# Designing a minibinder for ribonuclease P protein subunit p14

The target is ribonuclease P protein subunit p14 from Lophotrochozoa.

Target sequence: MYRRIVSKGKAEYFYLHVTLEFEDFEDVPVDAIKFKTIIVDALQGLFGLAGASIPADILKFHQPKRSAVLRVPSSGFVKLWSSLTLLGTCMGRRCAFRVHQVTPHLMALSANSREWQL

Starting binder sequence: MPEELRRLIEEFRSVDSIDELMKVFAKALASKERFRAFFIRSVAENWRPLREFLSRENAEEFERMIEEFLNQ

Structure prediction before any mutation:
């Protein structure tokens, strides 16, 4: 049985506020399921099955802006951030993830969630 | 997949800290290998939230390198 090792003295999770943008400002409909699929596919494309198995959760999703709050175990943060940042195409279109905030503290996300929901 | 991107991905697979991640990107910028502006600009935009998790020395070095790249 394979076990994940958690480093002592590190935050257990990172929380990310992100937005998926398309180049031509097109209103591309992306629901939460598709948003998650894009993330998992980006992880798998760079890191294979090890990337796809990282439990990156969508805690909040704002469909009109394609913005989300993600949670990822600290051990998977580097791979998630890299996959989001290096993604250049999805759904047959040029795209980019914008990472607005990274924090180990859920309270910081609560303060910011009012700002990005609008 | 361009060979430059493949090499970068291979270096990322051994990285497990934010400081190491930024060193891999700094190495890529310093190598003068051709990277498309969209790809490098995405890094320049997305690294800013990571600044507080880097040592001051590494954050300053990376910011300087990004500014030099963007001004070319």

Nothing here has been measured: all structures and effects on binding are computed predictions.

1. The first candidate makes the edits L21Q and L50E in the starting binder, which serves as the template, meaning the best design so far. The predicted change in binding is a large decrease, and no reliable pose emerges. In the template, L21 in binder helix 2 rests against target V78 and W81, while L50 in helix 3 meets target F77, W81 and V102. These partners are largely nonpolar, so they probably offer little to repay an amide or a carboxylate for the water it gives up.

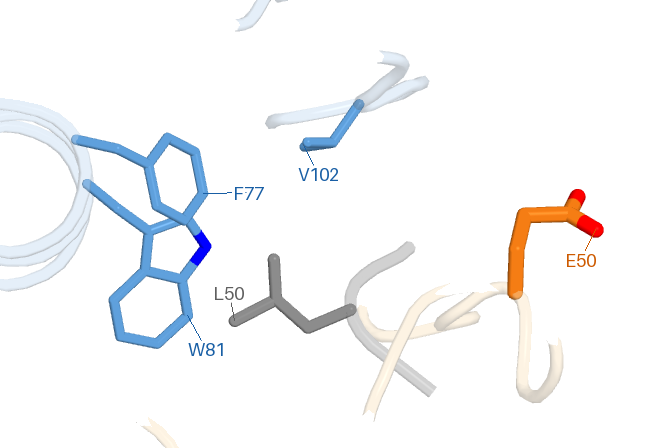
L50E, laid onto the template's pose beside target F77, W81 and V102, with the old side chain gray, the new one orange and target residues blue. Here and below, any dashes link polar atoms that lie close in one sampled model; only those that persist from model to model count as bonds in the text.

2. Given N46T and P49A, the candidate is expected to fall far short of the template, and its placement is uncertain. Binder N46, in helix 3, hydrogen-bonds to target T85 and the backbone of F97 and V99, and its own backbone bonds to target W81. Binder P49 lies along the target strand from V99 to V102. Threonine is probably too short to stand in for the amide, and alanine offers less surface than proline, but their effects cannot be separated.

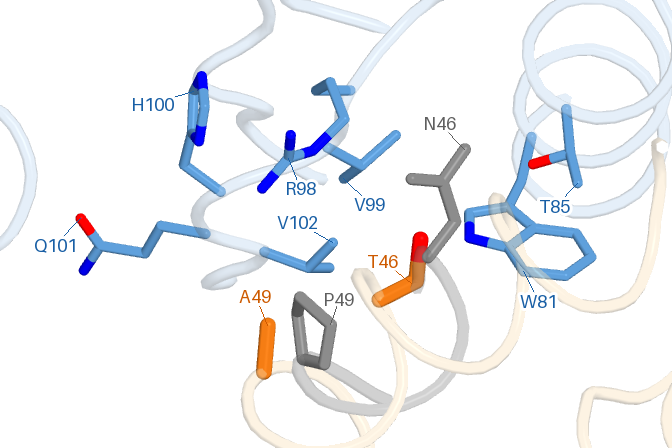
N46T and P49A, laid onto the template's pose near target W81, T85 and R98 through V102.

3. The candidate with N46M and W47M is predicted to perform much worse than the template, without a dependable pose. Binder W47 only grazes target W81, whereas N46 links a target helix to the neighboring strand. Methionine has no counterpart to asparagine's hydrogen-bonding amide, which makes N46M the likelier cause.

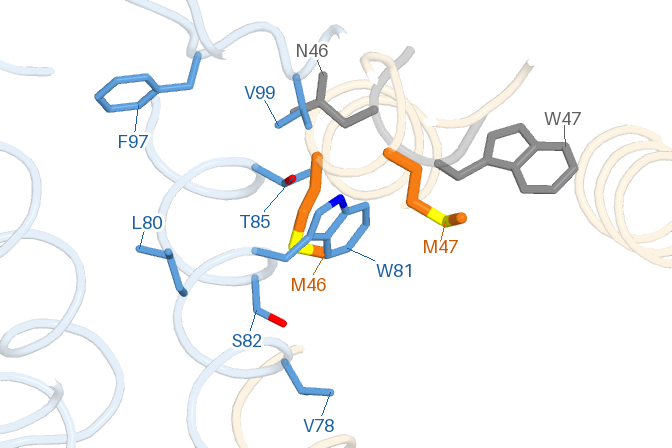
N46M and W47M, laid onto the template's pose near target W81, T85, F97 and V99.

4. Introducing L21E and F25Y brings a steep decline in predicted binding and leaves the pose unresolved. Both positions belong to binder helix 2, where L21 covers target V78 and W81, and F25 covers target W81 and L86. The edits bring a charge and a hydroxyl to this greasy patch, and either could be costly to bury.

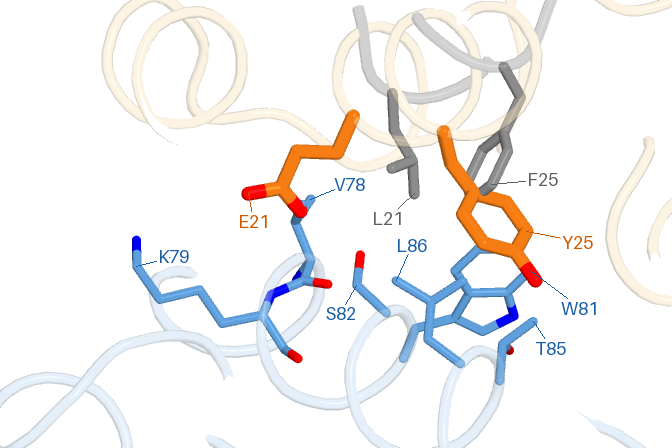
F25Y and L21E, laid onto the template's pose near target V78, W81, S82 and L86.

5. After F39M and L50Y, the binder is predicted to bind far more loosely, and its pose cannot be trusted. In the template, binder F39 touches target L86, and L50 fits among target F77, W81 and V102. Tyrosine may be too bulky or too polar for that space, although the loss of the ring at position 39 could also contribute.

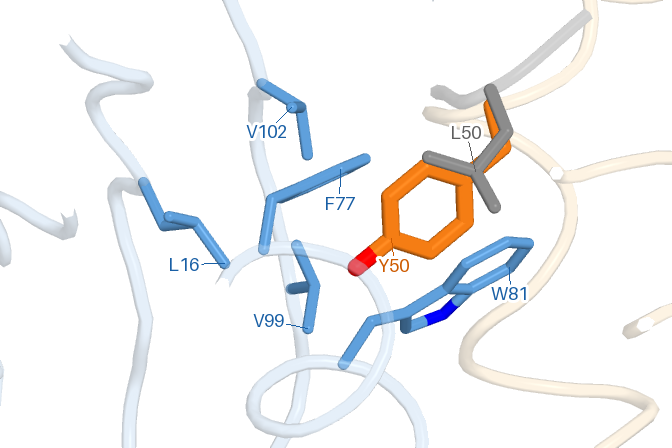
L50Y with target L16, F77, W81, V99 and V102.

6. With F38E and N46F, predicted binding is severely impaired, and no convincing complex forms. Binder F38 has no lasting contact with the target, though a charge there could disturb the binder's own fold. The more direct explanation is that phenylalanine at 46 puts a large ring where an amide bonded to target T85, F97 and V99.

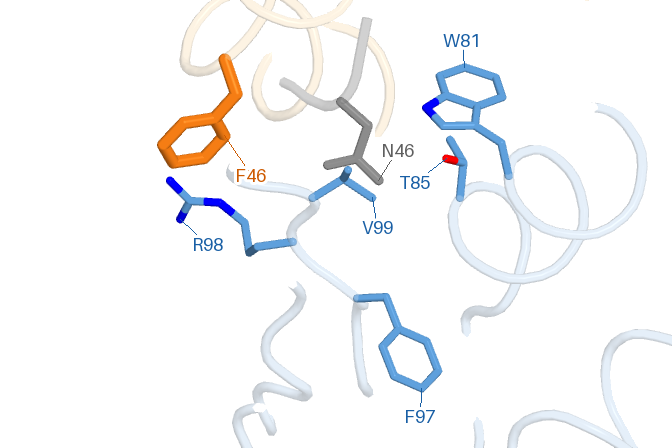
N46F, laid onto the template's pose near target W81, T85 and F97 through V99.

7. For N46F together with L50V, the forecast is a large drop in binding, again with no settled pose. The amide at binder position 46 is gone once more. Valine keeps position 50 nonpolar but is shorter than leucine, and may not reach target F77, W81 and V102. Since N46F also fares badly alongside another edit, this candidate says little about valine itself.

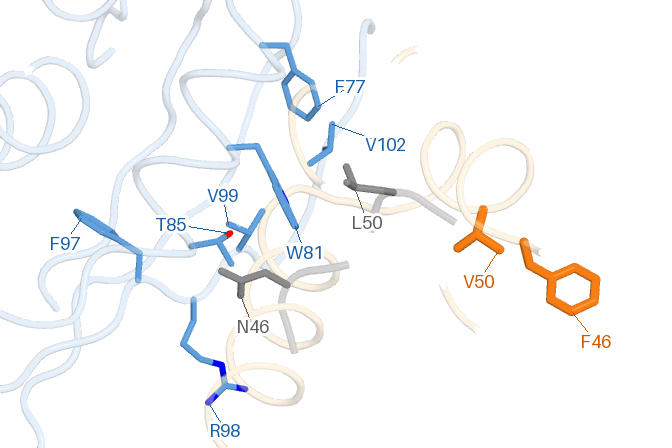
N46F and L50V, laid onto the template's pose near target F77, W81, T85, V99 and V102.

8. Given I18L and W47H, the candidate is expected to bind less well than the template. In binder helix 2, I18 touches target F77, and leucine keeps that contact while adding target V78. Histidine at 47 brushes target W81 just as tryptophan does. These contacts do not explain the decline, and the starting binder remains the template.

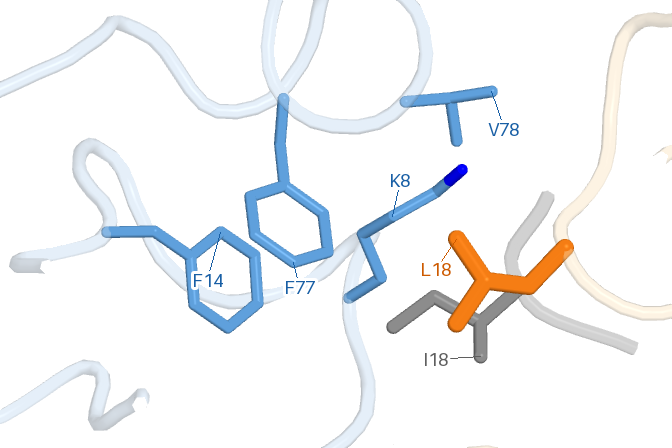
I18L with target K8, F14, F77 and V78.

9. The candidate carrying F39L and S42R in helix 3 performs better than the template in the prediction. Binder S42 touches only target T85. Arginine keeps that contact, extends to target A96 and hydrogen-bonds to the backbone of target L87 and C95. Binder L39 merely skims target L86, which loses binder F12 and F25 as partners but gains F38. Binder V15 and I18 also pick up target V78 and F14, respectively. Arginine's reach and hydrogen-bond donors plausibly account for the gain, though neither edit is tested alone. Both pass into the new template.

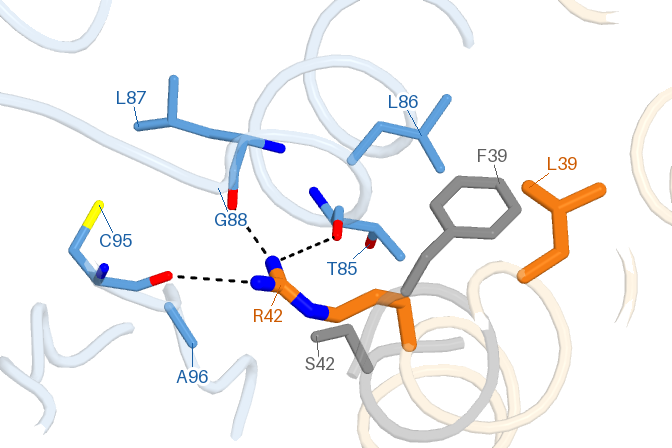
S42R and F39L with target T85 through G88, C95 and A96.

10. Introducing L21M and F25L gives a large improvement in predicted binding. The partners stay the same: binder M21 lies on target V78 and W81, and L25 on W81. In helix 1, however, binder F12 gains target V78 and S82, and R13 gains a hydrogen bond to the backbone of target F47. A flexible methionine and a smaller leucine may let the helices settle closer while keeping the patch nonpolar. The two edits share the credit, and this candidate becomes the template.

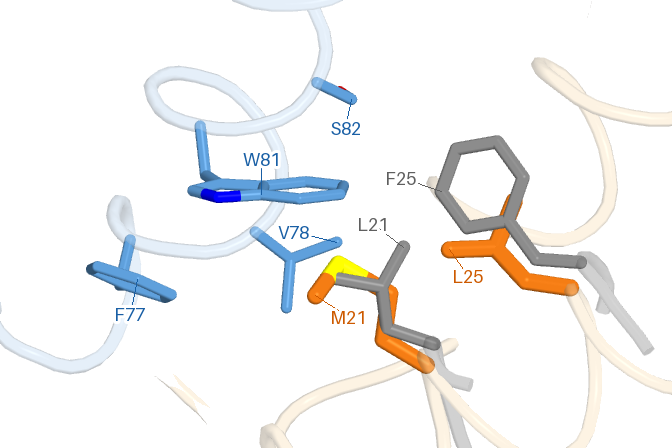
L21M and F25L with target F77, V78, W81 and S82.

11. After F12L and E45N, the binder is predicted to bind more tightly. Binder L12 keeps phenylalanine's contact with target F47 but gives up V78 and S82, and the backbone of neighboring R13 gains a hydrogen bond to target K79. Binder E45, which forms a salt bridge with target R98 in the starting design, hardly reaches it in this template, whereas N45 sits against it. The shorter side chains may allow a closer fit, with little charge pairing left to lose. Both edits are carried into the template.

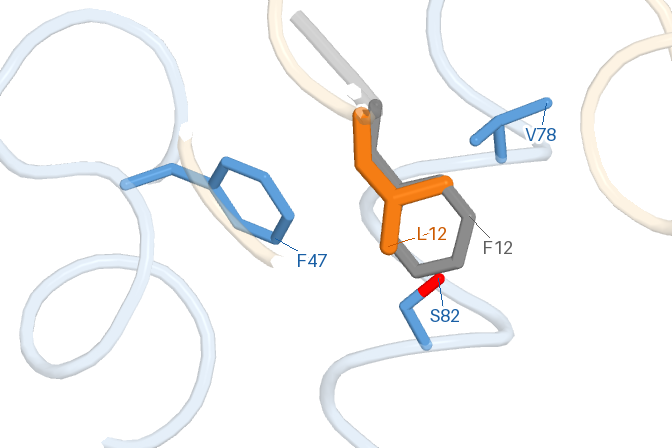
F12L with target F47, V78 and S82.

12. With M1L and L50E, modelled binding is badly impaired. Binder M1 has only a marginal contact with target G45 and L46, and leucine has no steady one. Glutamate at 50 leaves target F77, W81 and V102 and hydrogen-bonds to target T103 instead, while binder P49 loses target H100, Q101 and V102. The carboxylate seems to seek a polar partner at the expense of nonpolar packing, and new hydrogen bonds from binder R13 and R42 do not make up for it.

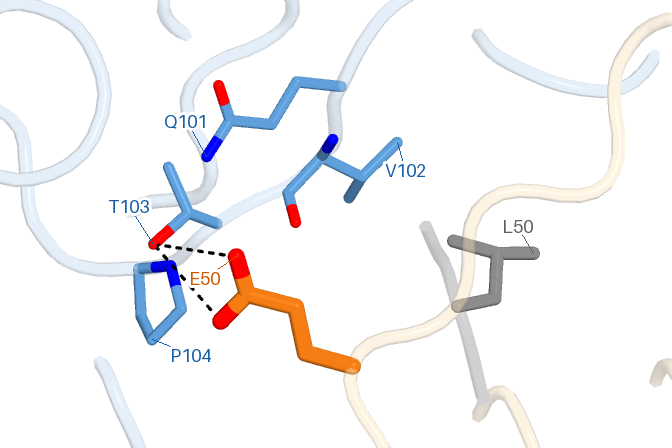
L50E with target Q101 through P104, the template laid onto the candidate's pose.

13. The predicted effect of R42T and P49S is a sharp decrease in binding, with no credible pose. In this template, binder R42 lies across target T85 and L86 and bonds to the backbone of L87, while P49 covers target H100 to V102. Threonine lacks arginine's length and serine lacks proline's nonpolar ring, so helix 3 probably loses its grip at both places.

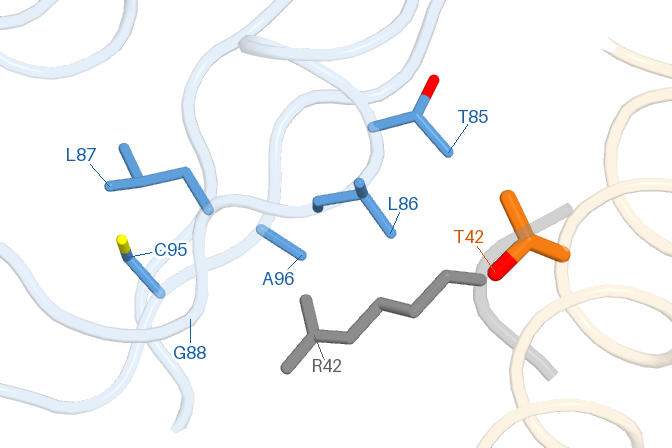
R42T, laid onto the template's pose near target T85 through G88, C95 and A96.

14. Given W47L and P49S, the candidate is expected to fall well below the template. Position 47 stays at the fringe of target W81. Binder S49 hydrogen-bonds to W81 and touches target V99 and Q101, but loses H100 and V102. The backbone bond from binder N46 to W81 disappears, as do the contacts of binder L25 with W81 and N45 with target R98. Serine may be displacing N46 as the tryptophan's partner, to poor effect.

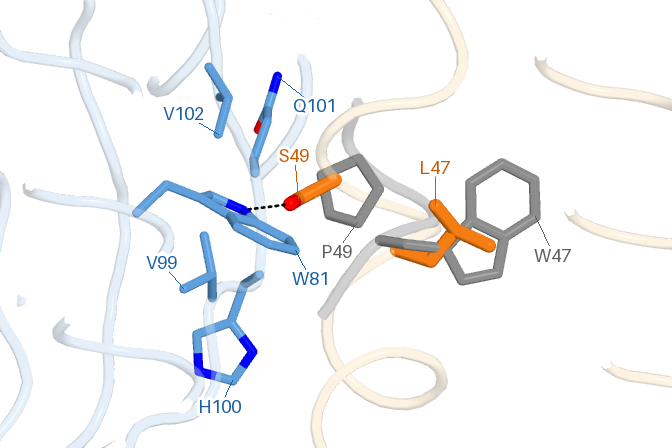
P49S and W47L with target W81 and V99 through V102.

15. The candidate with I9K and L25F is predicted to perform on par with the template, which is retained. Binder K9 still touches target L46 but loses F47, and binder R13 loses its bond to the F47 backbone. The restored F25 spreads from target W81 to S82 and L86, and binder L8 also meets L86. Losses and gains may cancel, or both edits may matter little.

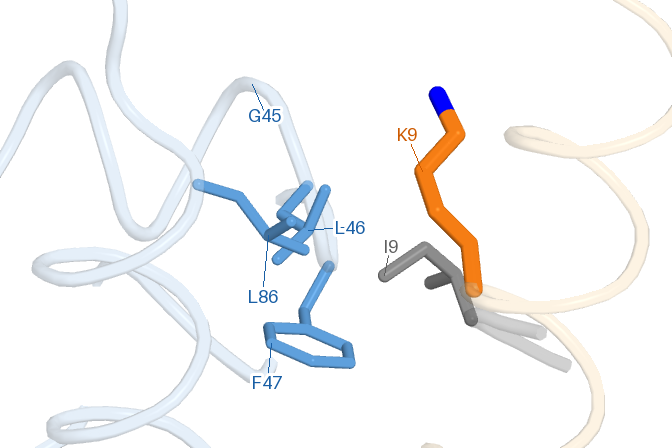
I9K with target G45, L46, F47 and L86.

16. Introducing I9K with R42T produces a large fall in predicted binding. Binder K9 again keeps only target L46, and T42 keeps target T85 but loses L86 and the bond to L87. Binder R13 loses its hydrogen bonds to target F47 and K79, and V15 leaves target V78. Because I9K is tolerated in candidate 15, the loss of arginine's reach is the likelier cause, although L25F may have masked a cost there.

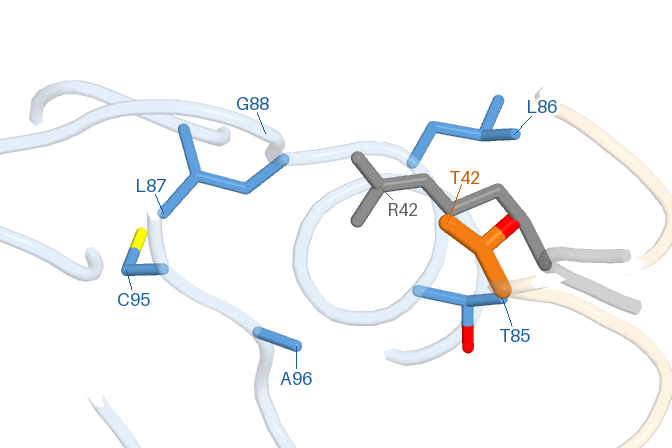
R42T with target T85 through G88, C95 and A96.

17. After E3A and R13Q, the binder is expected to bind about as before, so the template stands. Binder position 3 has no steady target contact in either form. Binder Q13 still lies against target F47 and bonds through its backbone to target K79, losing only arginine's hydrogen bond to the F47 backbone. That bond, and the positive charge, appear dispensable.

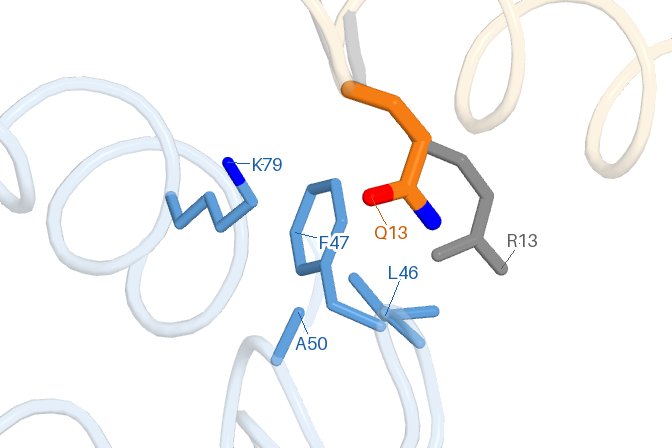
R13Q with target L46, F47, A50 and K79.

18. With L5M and P49S, predicted binding is impaired. Binder L5 glances off target L46 and L86, and methionine off L86 alone. Binder S49 again bonds to target W81 and gives up H100 and V102, and N46 again loses its backbone bond to W81. The recurrence points to serine as the cause. The deeper loss in candidate 14 hints that W47 contributes more than its slight contact suggests.

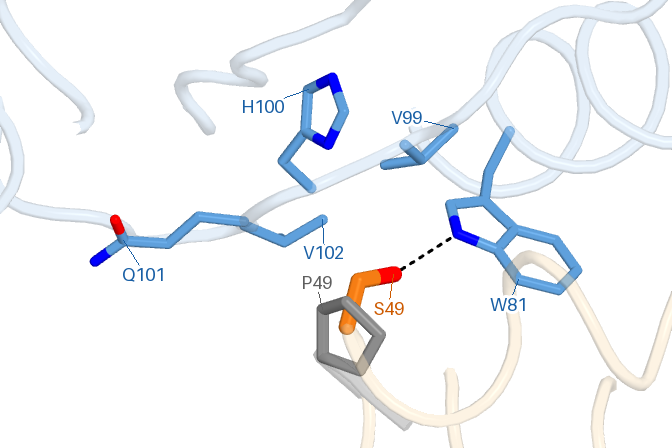
P49S with target W81 and V99 through V102.

The best design is candidate 11, which carries F12L, L21M, F25L, F39L, S42R and E45N. It is predicted to bind far better than the starting design, with a confidently modelled interface.

Final binder sequence: MPEELRRLIEELRSVDSIDEMMKVLAKALASKERFRAFLIRRVANNWRPLREFLSRENAEEFERMIEEFLNQ

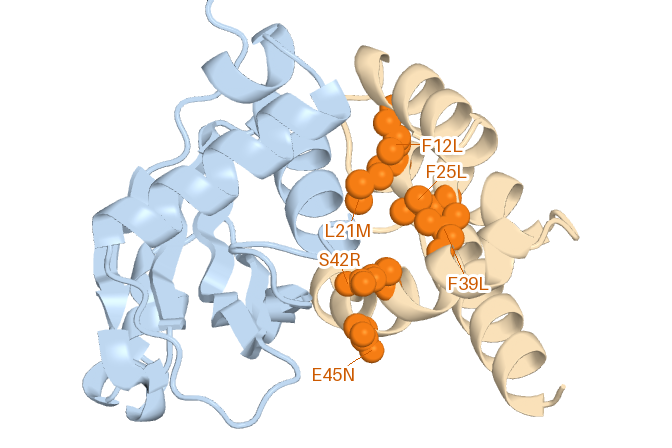
The final complex, with the target pale blue, the binder pale orange and the side chains that differ from the start as orange spheres.

The predictions favor a binder that surrounds target W81 with nonpolar side chains and reaches the nearby backbone with hydrogen bonds. Methionine at binder position 21, leucine or phenylalanine at 25 and leucine at 50 cover the helical face bearing target F77, V78 and W81. Binder I18 and F53 extend that cover to target F14, and I9 and L12 meet the patch at target L46 and F47. In helix 3, the predictions favor asparagine at 46 to bond with target T85, F97 and V99, a long arginine at 42 to reach the L87 backbone, and proline at 49 to lie along target H100 to V102. Position 45 needs no negative charge opposite target R98, and positions 3 and 13 appear tolerant.

Since the edits come in pairs, each preference is an inference. The predictions weigh against polar or charged side chains at 21 and 50, any of the tested replacements for N46 or P49, and threonine at 42. They also discourage gaining a hydrogen bond at the cost of established packing, as E50 and S49 do.